Biochemist: The site on this bacterial RiboL-PSP-HEPN domain-containing protein mixes helices with a loop rich in aromatic side chains. How does a small helical binder cover those greasy rings while accommodating the polar groups between them? Here are the sequences.

Target: MQIDINNFQPFQHDKQESKNQLINFARTQDVSKVEGVFTATLIYTNLVDYLAKHLLENLRKMVCIDTYKRFGGVFYYDPNNQRINLSLGELCNNLDHFDFPDKKDLMENLRKFSKLRNQIMHNLMQLDLTNNAAQFEQDLKNVSALAEEVLLKYNIIVRGVTTVWQVANNPQQ

Starting minibinder: SKRELFKRFLRDPARFSPEEVAFFEEAADYLIKYNLAGTMQEEISKELDPEGRKALKRFFERMERRARRR

Predicted structure:
Amino acid sequence: MQIDINNFQPFQHDKQESKNQLINFARTQDVSKVEGVFTATLIYTNLVDYLAKHLLENLRKMVCIDTYKRFGGVFYYDPNNQRINLSLGELCNNLDHFDFPDKKDLMENLRKFSKLRNQIMHNLMQLDLTNNAAQFEQDLKNVSALAEEVLLKYNIIVRGVTTVWQVANNPQQ
Amino acid sequence: SKRELFKRFLRDPARFSPEEVAFFEEAADYLIKYNLAGTMQEEISKELDPEGRKALKRFFERMERRARRR
């Protein structure tokens, strides 16, 4: 599907209901069991990865359209033909090239989330849950708080970026 | 089209005015700023023969070196 350069609206496919459903599912997991800890961690990972990827996809689309408008299509390509298959660390490195509101706080939370998520997954393979239940409970509490803060910052960023885009590209001006 | 002019520029840059060269270089700087130069090279390479691909690679390597010196 080719982007309509004149009518592009960023973040049109922002799956708000799916995000709420994922959070609710993660909150219902039995964290006294390995499978519950594992499943909750994976759900938060899926959410955070989606948010970072979706932000990057839309920022790239905006730059792609702006490049076309500024330089007459010298370097235009259809960004829907480029699939993002990046780790969270790679997503962060790519996001660093863009400017958006609350960037510093978002990037810090993404990097902290990645580190703590890796720690939890490693510890599930190396440590006995029964003898380490308090540590896993605290780490899950911390990683869920990070994921929910990432979602909060993401929503603020999306609203801010969308507003700036609409003002700049309002056909009535 | 500007894409076709750029492809001719890669083949014979001496035929282009300083203003035309600056236009292509400004466009490349914009992509480099957002880390999109690699993606764009992949897409344009599909439209070029081996000699054009070498020229494209040299152009973006020069532009990336210039950007790092700033």

Structural biologist: Every structure and binding outcome here is predicted, not measured. The binder's second helix lies against the target's Val63, Thr67 and Phe71, while its first and third meet the target loop carrying Val74, Phe75, Tyr76 and Tyr77. Each design is compared with the parent, the best design so far.

Biochemist: Take Glu26Gln, in the binder's second helix.

Structural biologist: Glu26 rests against the target's Phe71. The swap is predicted to leave binding about the same, so the parent stays. Glutamine touches the same ring, suggesting that the charge matters little here.

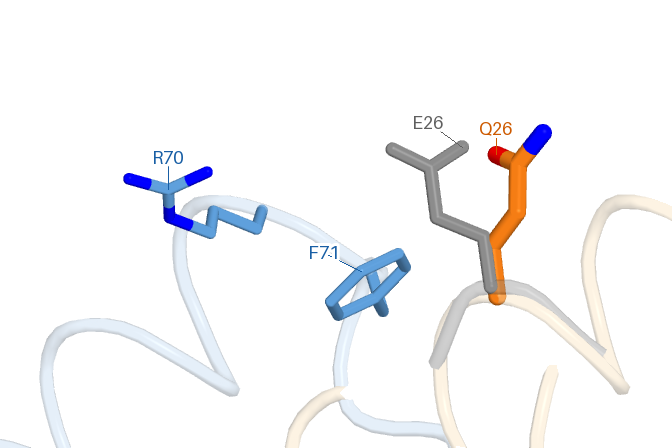
Glu26Gln beside the target's Arg70 and Phe71, with the old side chain gray, the new one orange and target residues blue. Each close-up shows one of several predicted models, with close polar atoms joined by dashes; the discussion ignores those that don't recur across predictions.

Biochemist: What about Tyr30Trp, a turn along?

Structural biologist: Tyr30 lies against the target's Val63, Thr67, Arg70 and Phe71 and hydrogen-bonds to Asp66. Little change in binding is expected, and the swap is not kept. Tryptophan gives up Val63 and Asp66 but hydrogen-bonds to Thr67 and still covers Arg70 and Phe71. Either aromatic seems to serve.

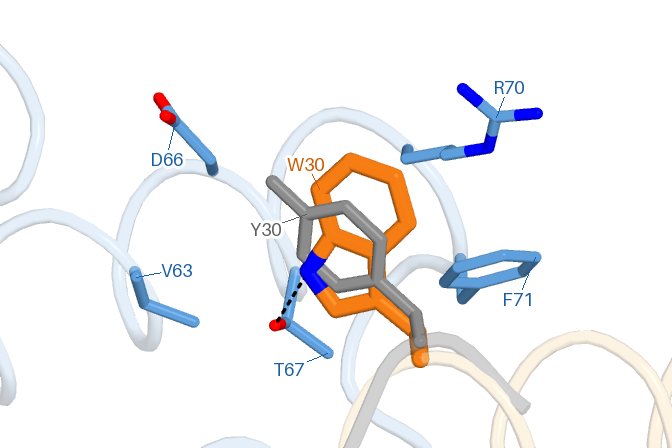
Tyr30Trp with the target's Val63, Asp66, Thr67, Arg70 and Phe71.

Biochemist: And Tyr34Ala together with Met40Gln?

Structural biologist: Tyr34, ending the second helix, touches the target's Val63 and Phe98; Met40, in the third, touches its Phe75, Tyr76 and Tyr77. The pair is predicted to impair binding and is dropped. Alanine keeps both neighbors, though with less surface to offer. Glutamine retains Phe75 and hydrogen-bonds to the Tyr76 backbone but loses Tyr77. Reduced nonpolar coverage may be the cost, though neither swap can be singled out.

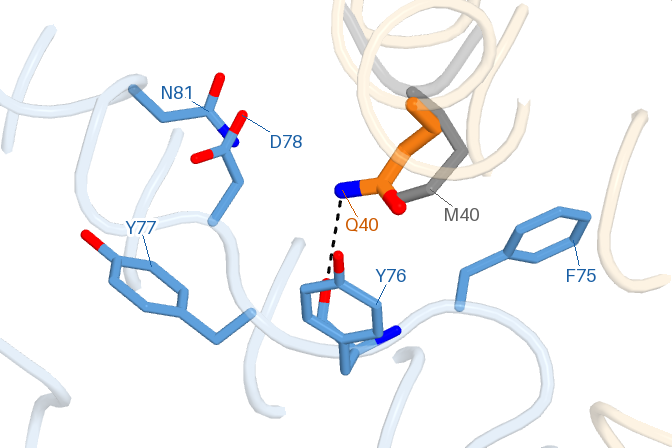
Met40Gln with the target's Phe75, Tyr76, Tyr77, Asp78 and Asn81.

Biochemist: How does Ala27Ile fare?

Structural biologist: Ala27, in the second helix, sits against the target's Phe71 and Phe75. This design is predicted to bind far worse and is discarded. No reliable bound arrangement emerges, so its contacts are unknown. Probably a branched side chain cannot fit where a methyl group already meets both rings.

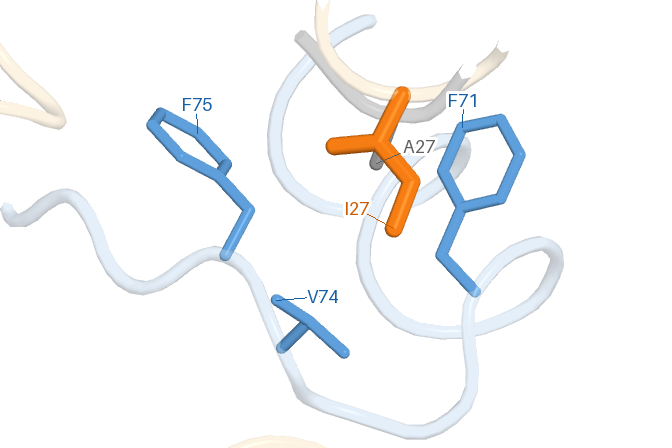
Ala27Ile with the target's Phe71, Val74 and Phe75.

Biochemist: Then Phe24Ala, in the same helix?

Structural biologist: Phe24 leans on the target's Val74. The swap is expected to hurt greatly, and the parent stands. The model cannot place this binder with confidence. Removing the ring may leave a hollow beside Val74 or loosen the binder's own core.

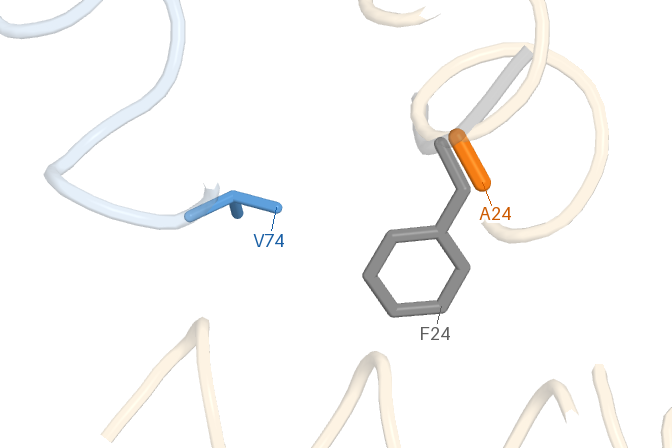
Phe24Ala with the target's Val74.

Biochemist: What happens with Tyr34Phe?

Structural biologist: Tyr34 has the target's Val63 and Phe98 as its partners. Predicted binding is essentially unchanged, so tyrosine stays. Phenylalanine reaches both, which suggests the hydroxyl is dispensable.

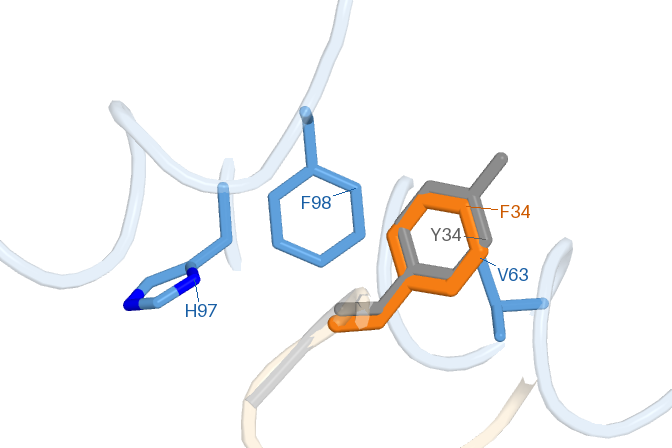
Tyr34Phe with the target's Val63, His97 and Phe98.

Biochemist: And Glu43Asp, in the third helix?

Structural biologist: Glu43 lies along the target's Tyr77 and hydrogen-bonds to its Gln82. The design is predicted to bind about as well as the parent, which remains. The shorter aspartate only grazes the target's Asn81, and the binder's Arg3 loses its hydrogen bonds to the loop backbone. Those contacts apparently can go at little cost.

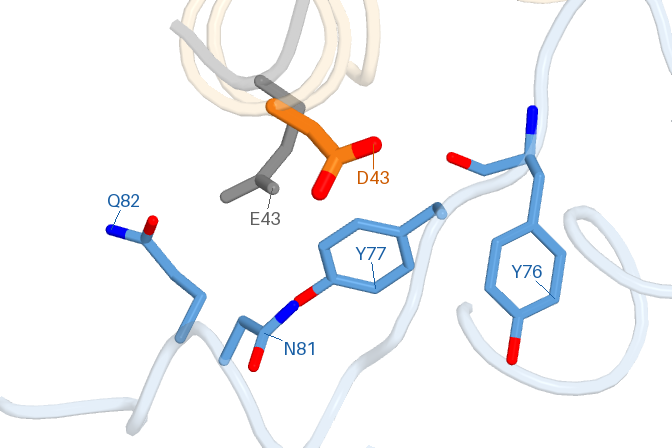
Glu43Asp with the target's Tyr76, Tyr77, Asn81 and Gln82.

Biochemist: What does Glu26Asp do?

Structural biologist: It shortens the side chain resting on the target's Phe71. That is expected neither to help nor to hurt appreciably, and it is not adopted. Aspartate still meets the ring, so the exact reach seems unimportant.

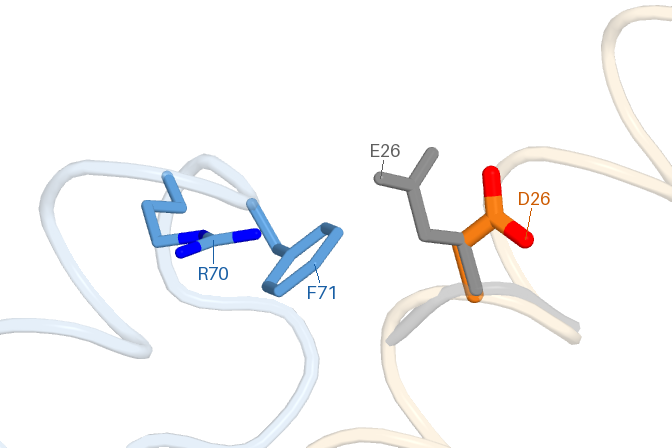
Glu26Asp with the target's Arg70 and Phe71.

Biochemist: And Glu26Tyr?

Structural biologist: Here a ring replaces the glutamate beside the target's Phe71. The swap is predicted to impair binding, so Glu26 stays. Tyrosine hardly reaches Phe71. Since glutamine and aspartate are tolerated, the bulky ring's poor fit is a likelier cause than lost charge.

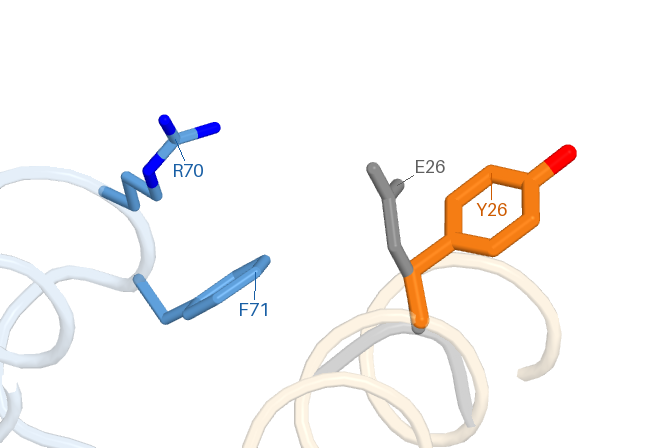
Glu26Tyr with the target's Arg70 and Phe71.

Biochemist: How about Tyr34Val?

Structural biologist: This replaces the ring against the target's Val63 and Phe98. Far worse binding is predicted, and the swap is rejected. There is no trustworthy complex to inspect. Phenylalanine's tolerance suggests a ring suits this spot, but size cannot explain everything, since the design containing Ala34 suffers less. Valine's branching near the backbone may also disturb the helix end.

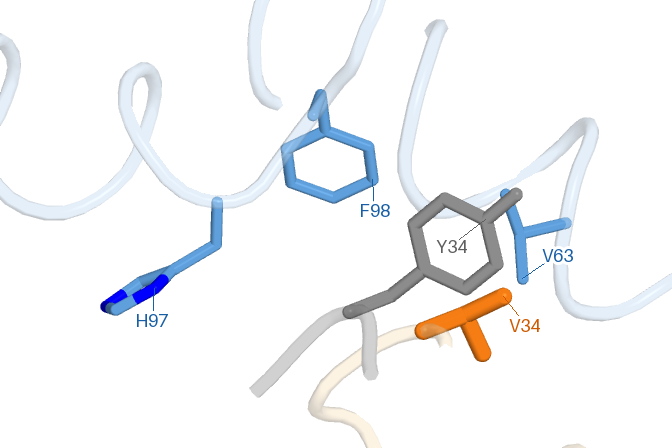
Tyr34Val with the target's Val63, His97 and Phe98.

Biochemist: Over in the first helix, what about Arg3Gln?

Structural biologist: Arg3 touches the target's Val74 and hydrogen-bonds to the backbone of Val74 and Tyr76. The swap is expected to hurt and is left behind. Glutamine rests on Tyr76 without those bonds. They also vanish with Glu43Asp at little cost, so arginine's length or charge may matter as well.

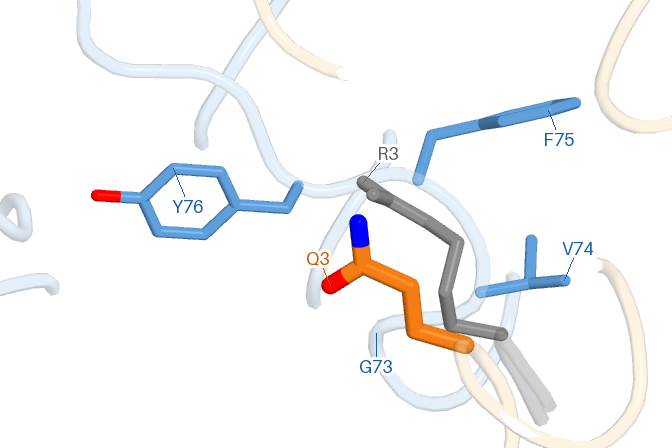
Arg3Gln with the target's Gly73, Val74, Phe75 and Tyr76.

Biochemist: And Ile44Met, in the third helix?

Structural biologist: Ile44 contacts the target's Phe75. This swap is predicted to improve binding, and the design becomes the parent. Methionine meets the same ring, while the binder's Met40 loses touch with the target's Tyr76. The contacts alone don't explain the gain; perhaps a flexible, unbranched chain settles around Phe75 more easily.

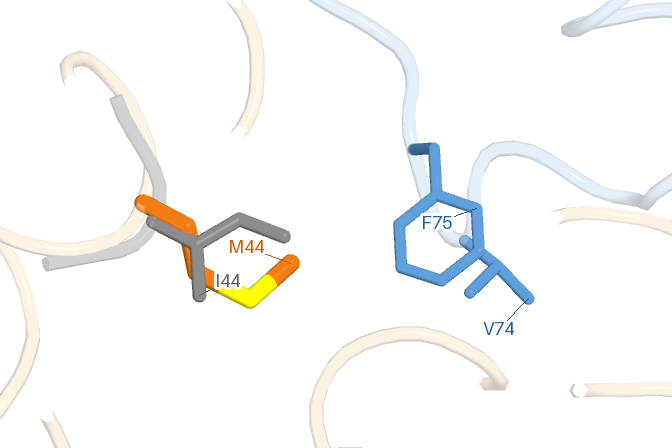
Ile44Met with the target's Val74 and Phe75.

Biochemist: What of Thr39Gln with Met40Ala, in that same helix?

Structural biologist: In this parent, Thr39 touches the target's Tyr77 and Gln82, and Met40 its Phe75. Together the swaps are expected to help, so both join Met44 in a new parent. Each new residue keeps those partners, and the binder's Leu31 now reaches the target's Thr67. A smaller residue at 40 might let the helix settle closer, but the credit cannot be divided.

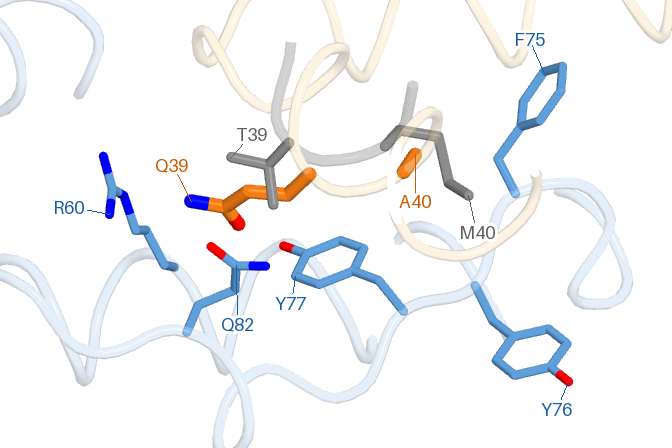
Thr39Gln and Met40Ala with the target's Arg60, Phe75, Tyr76, Tyr77 and Gln82.

Biochemist: How does Phe23Tyr compare?

Structural biologist: Phe23, in the second helix, rests on the target's Phe71. The prediction is for much the same binding, and the parent is retained. Tyrosine keeps that contact and adds hydrogen bonds to the backbone of the target's Phe71 and Gly72. These may merely replace bonds to water, yielding little net gain.

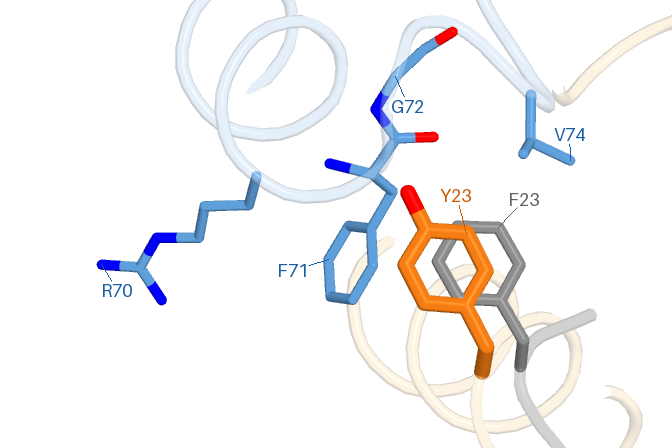
Phe23Tyr with the target's Arg70, Phe71, Gly72 and Val74.

Biochemist: And Arg3Phe?

Structural biologist: Arg3 still lies on the target's Val74 and bonds to the backbone there and at Tyr76. The design is predicted to bind far worse and is set aside. Phenylalanine touches both residues, but its ring cannot donate those bonds. The binder's Leu36 and Gln39 also lose the target's Tyr77, and Ala40 loses Phe75. As with glutamine, a shorter, uncharged group seems a poor match, and the rigid ring may also shift the loop.

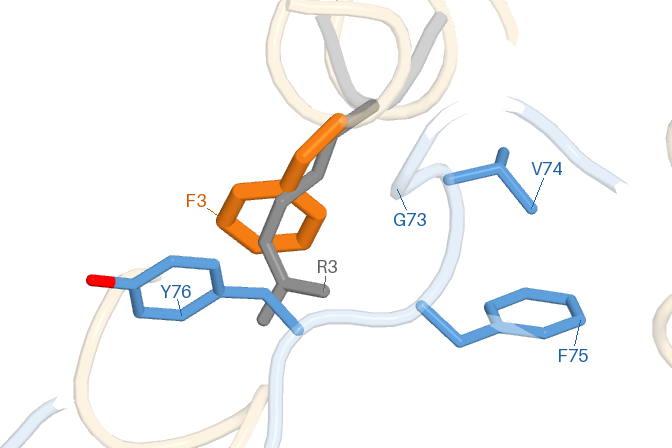
Arg3Phe with the target's Gly73, Val74, Phe75 and Tyr76.

Biochemist: What about Phe6Ile with Asn35Tyr?

Structural biologist: Phe6, in the first helix, covers the target's Val74 and Phe75; Asn35, in a binder loop, touches the target's His97. The combination is expected to hurt, and neither swap is kept. Both new residues retain those partners, but the binder's Arg3 slips off Val74 and Ala40 trades Phe75 for the target's Tyr77. Packing around the target loop may suffer, though either swap could be responsible.

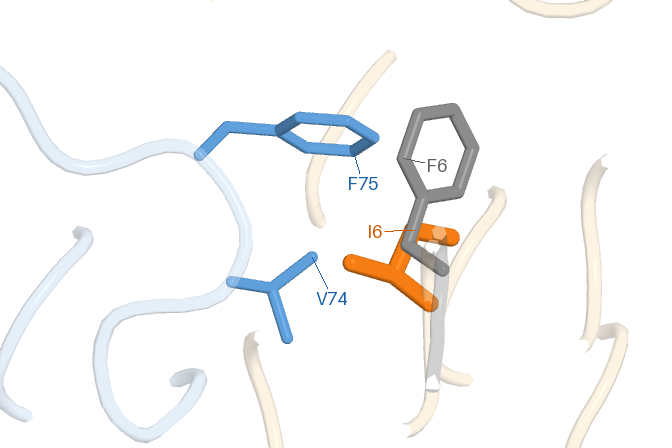
Phe6Ile with the target's Val74 and Phe75.

Biochemist: And Ala28Thr, in the second helix?

Structural biologist: Ala28 only brushes the target's Phe75. Better binding is predicted, making this the new parent. Threonine's own contact is just as faint, but the binder's Tyr30 regains the target's Val63, and Leu36 and Gln39 reach its Pro79. The benefit may be indirect, through a small adjustment of the helices.

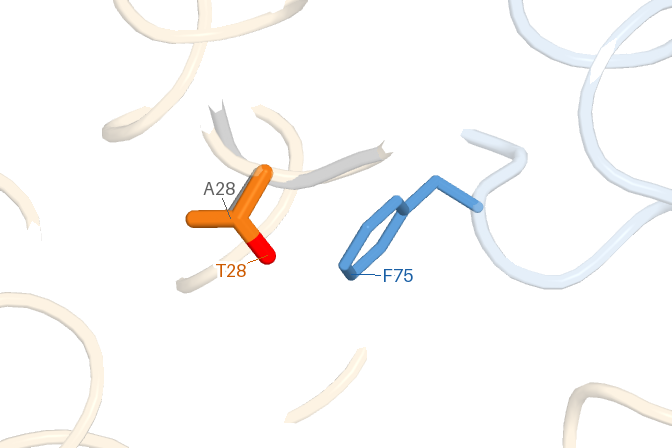
Ala28Thr with the target's Phe75.

Biochemist: What does Ala40Leu do?

Structural biologist: Ala40 now nestles against the target's Phe75 and Tyr77. The swap is predicted to impair binding severely, so alanine stays. Leucine touches both rings, but the binder's Leu31 and Leu36 lose their packing against Tyr77, although Leu36 gains a backbone hydrogen bond to it. The binder's Lys33 also loses its bond to the target's His97. Since earlier parents accommodate methionine here, leucine's branched shape may be the trouble more than size alone.

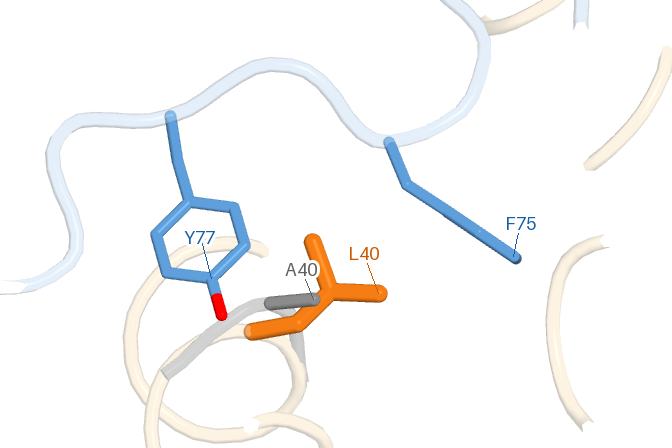
Ala40Leu with the target's Phe75 and Tyr77.

Biochemist: Which design is best overall?

Structural biologist: The one carrying Ala28Thr, Thr39Gln, Met40Ala and Ile44Met. It is predicted to bind far better than the start, with a confidently modelled interface.

Final minibinder: SKRELFKRFLRDPARFSPEEVAFFEEATDYLIKYNLAGQAQEEMSKELDPEGRKALKRFFERMERRARRR

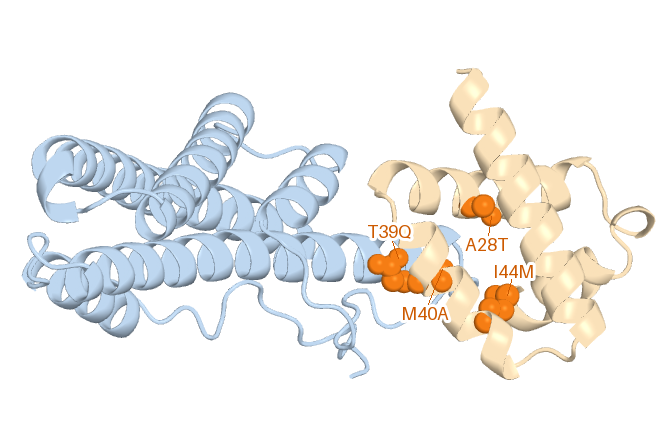
The whole final complex, with the target pale blue, the binder pale orange and side chains that differ from the start as orange spheres.

Biochemist: So what does this target want from a binder?

Structural biologist: The predictions favor closely fitted nonpolar packing around the target's Phe71, Val74, Phe75 and Tyr77. On the binder, that means a tiny Ala27 against the phenylalanines, Phe24 on Val74 and flexible Met44 on Phe75. They favor aromatic rings at binder positions 30 and 34, near the target's Val63, and arginine at 3 along the target loop. Thr28 is preferred, as is Gln39 paired with Ala40, while Phe6 and Asn35 are best retained, having been changed only together.

Binder position 26 accepts modest polar side chains, 43 either acid, and 23 phenylalanine or tyrosine; extra hydrogen bonds alone promise little. The predictions argue against branched bulk at 27 or 40, valine at 34, tyrosine at 26, stripping the ring from 24, and replacing Arg3 with glutamine or phenylalanine.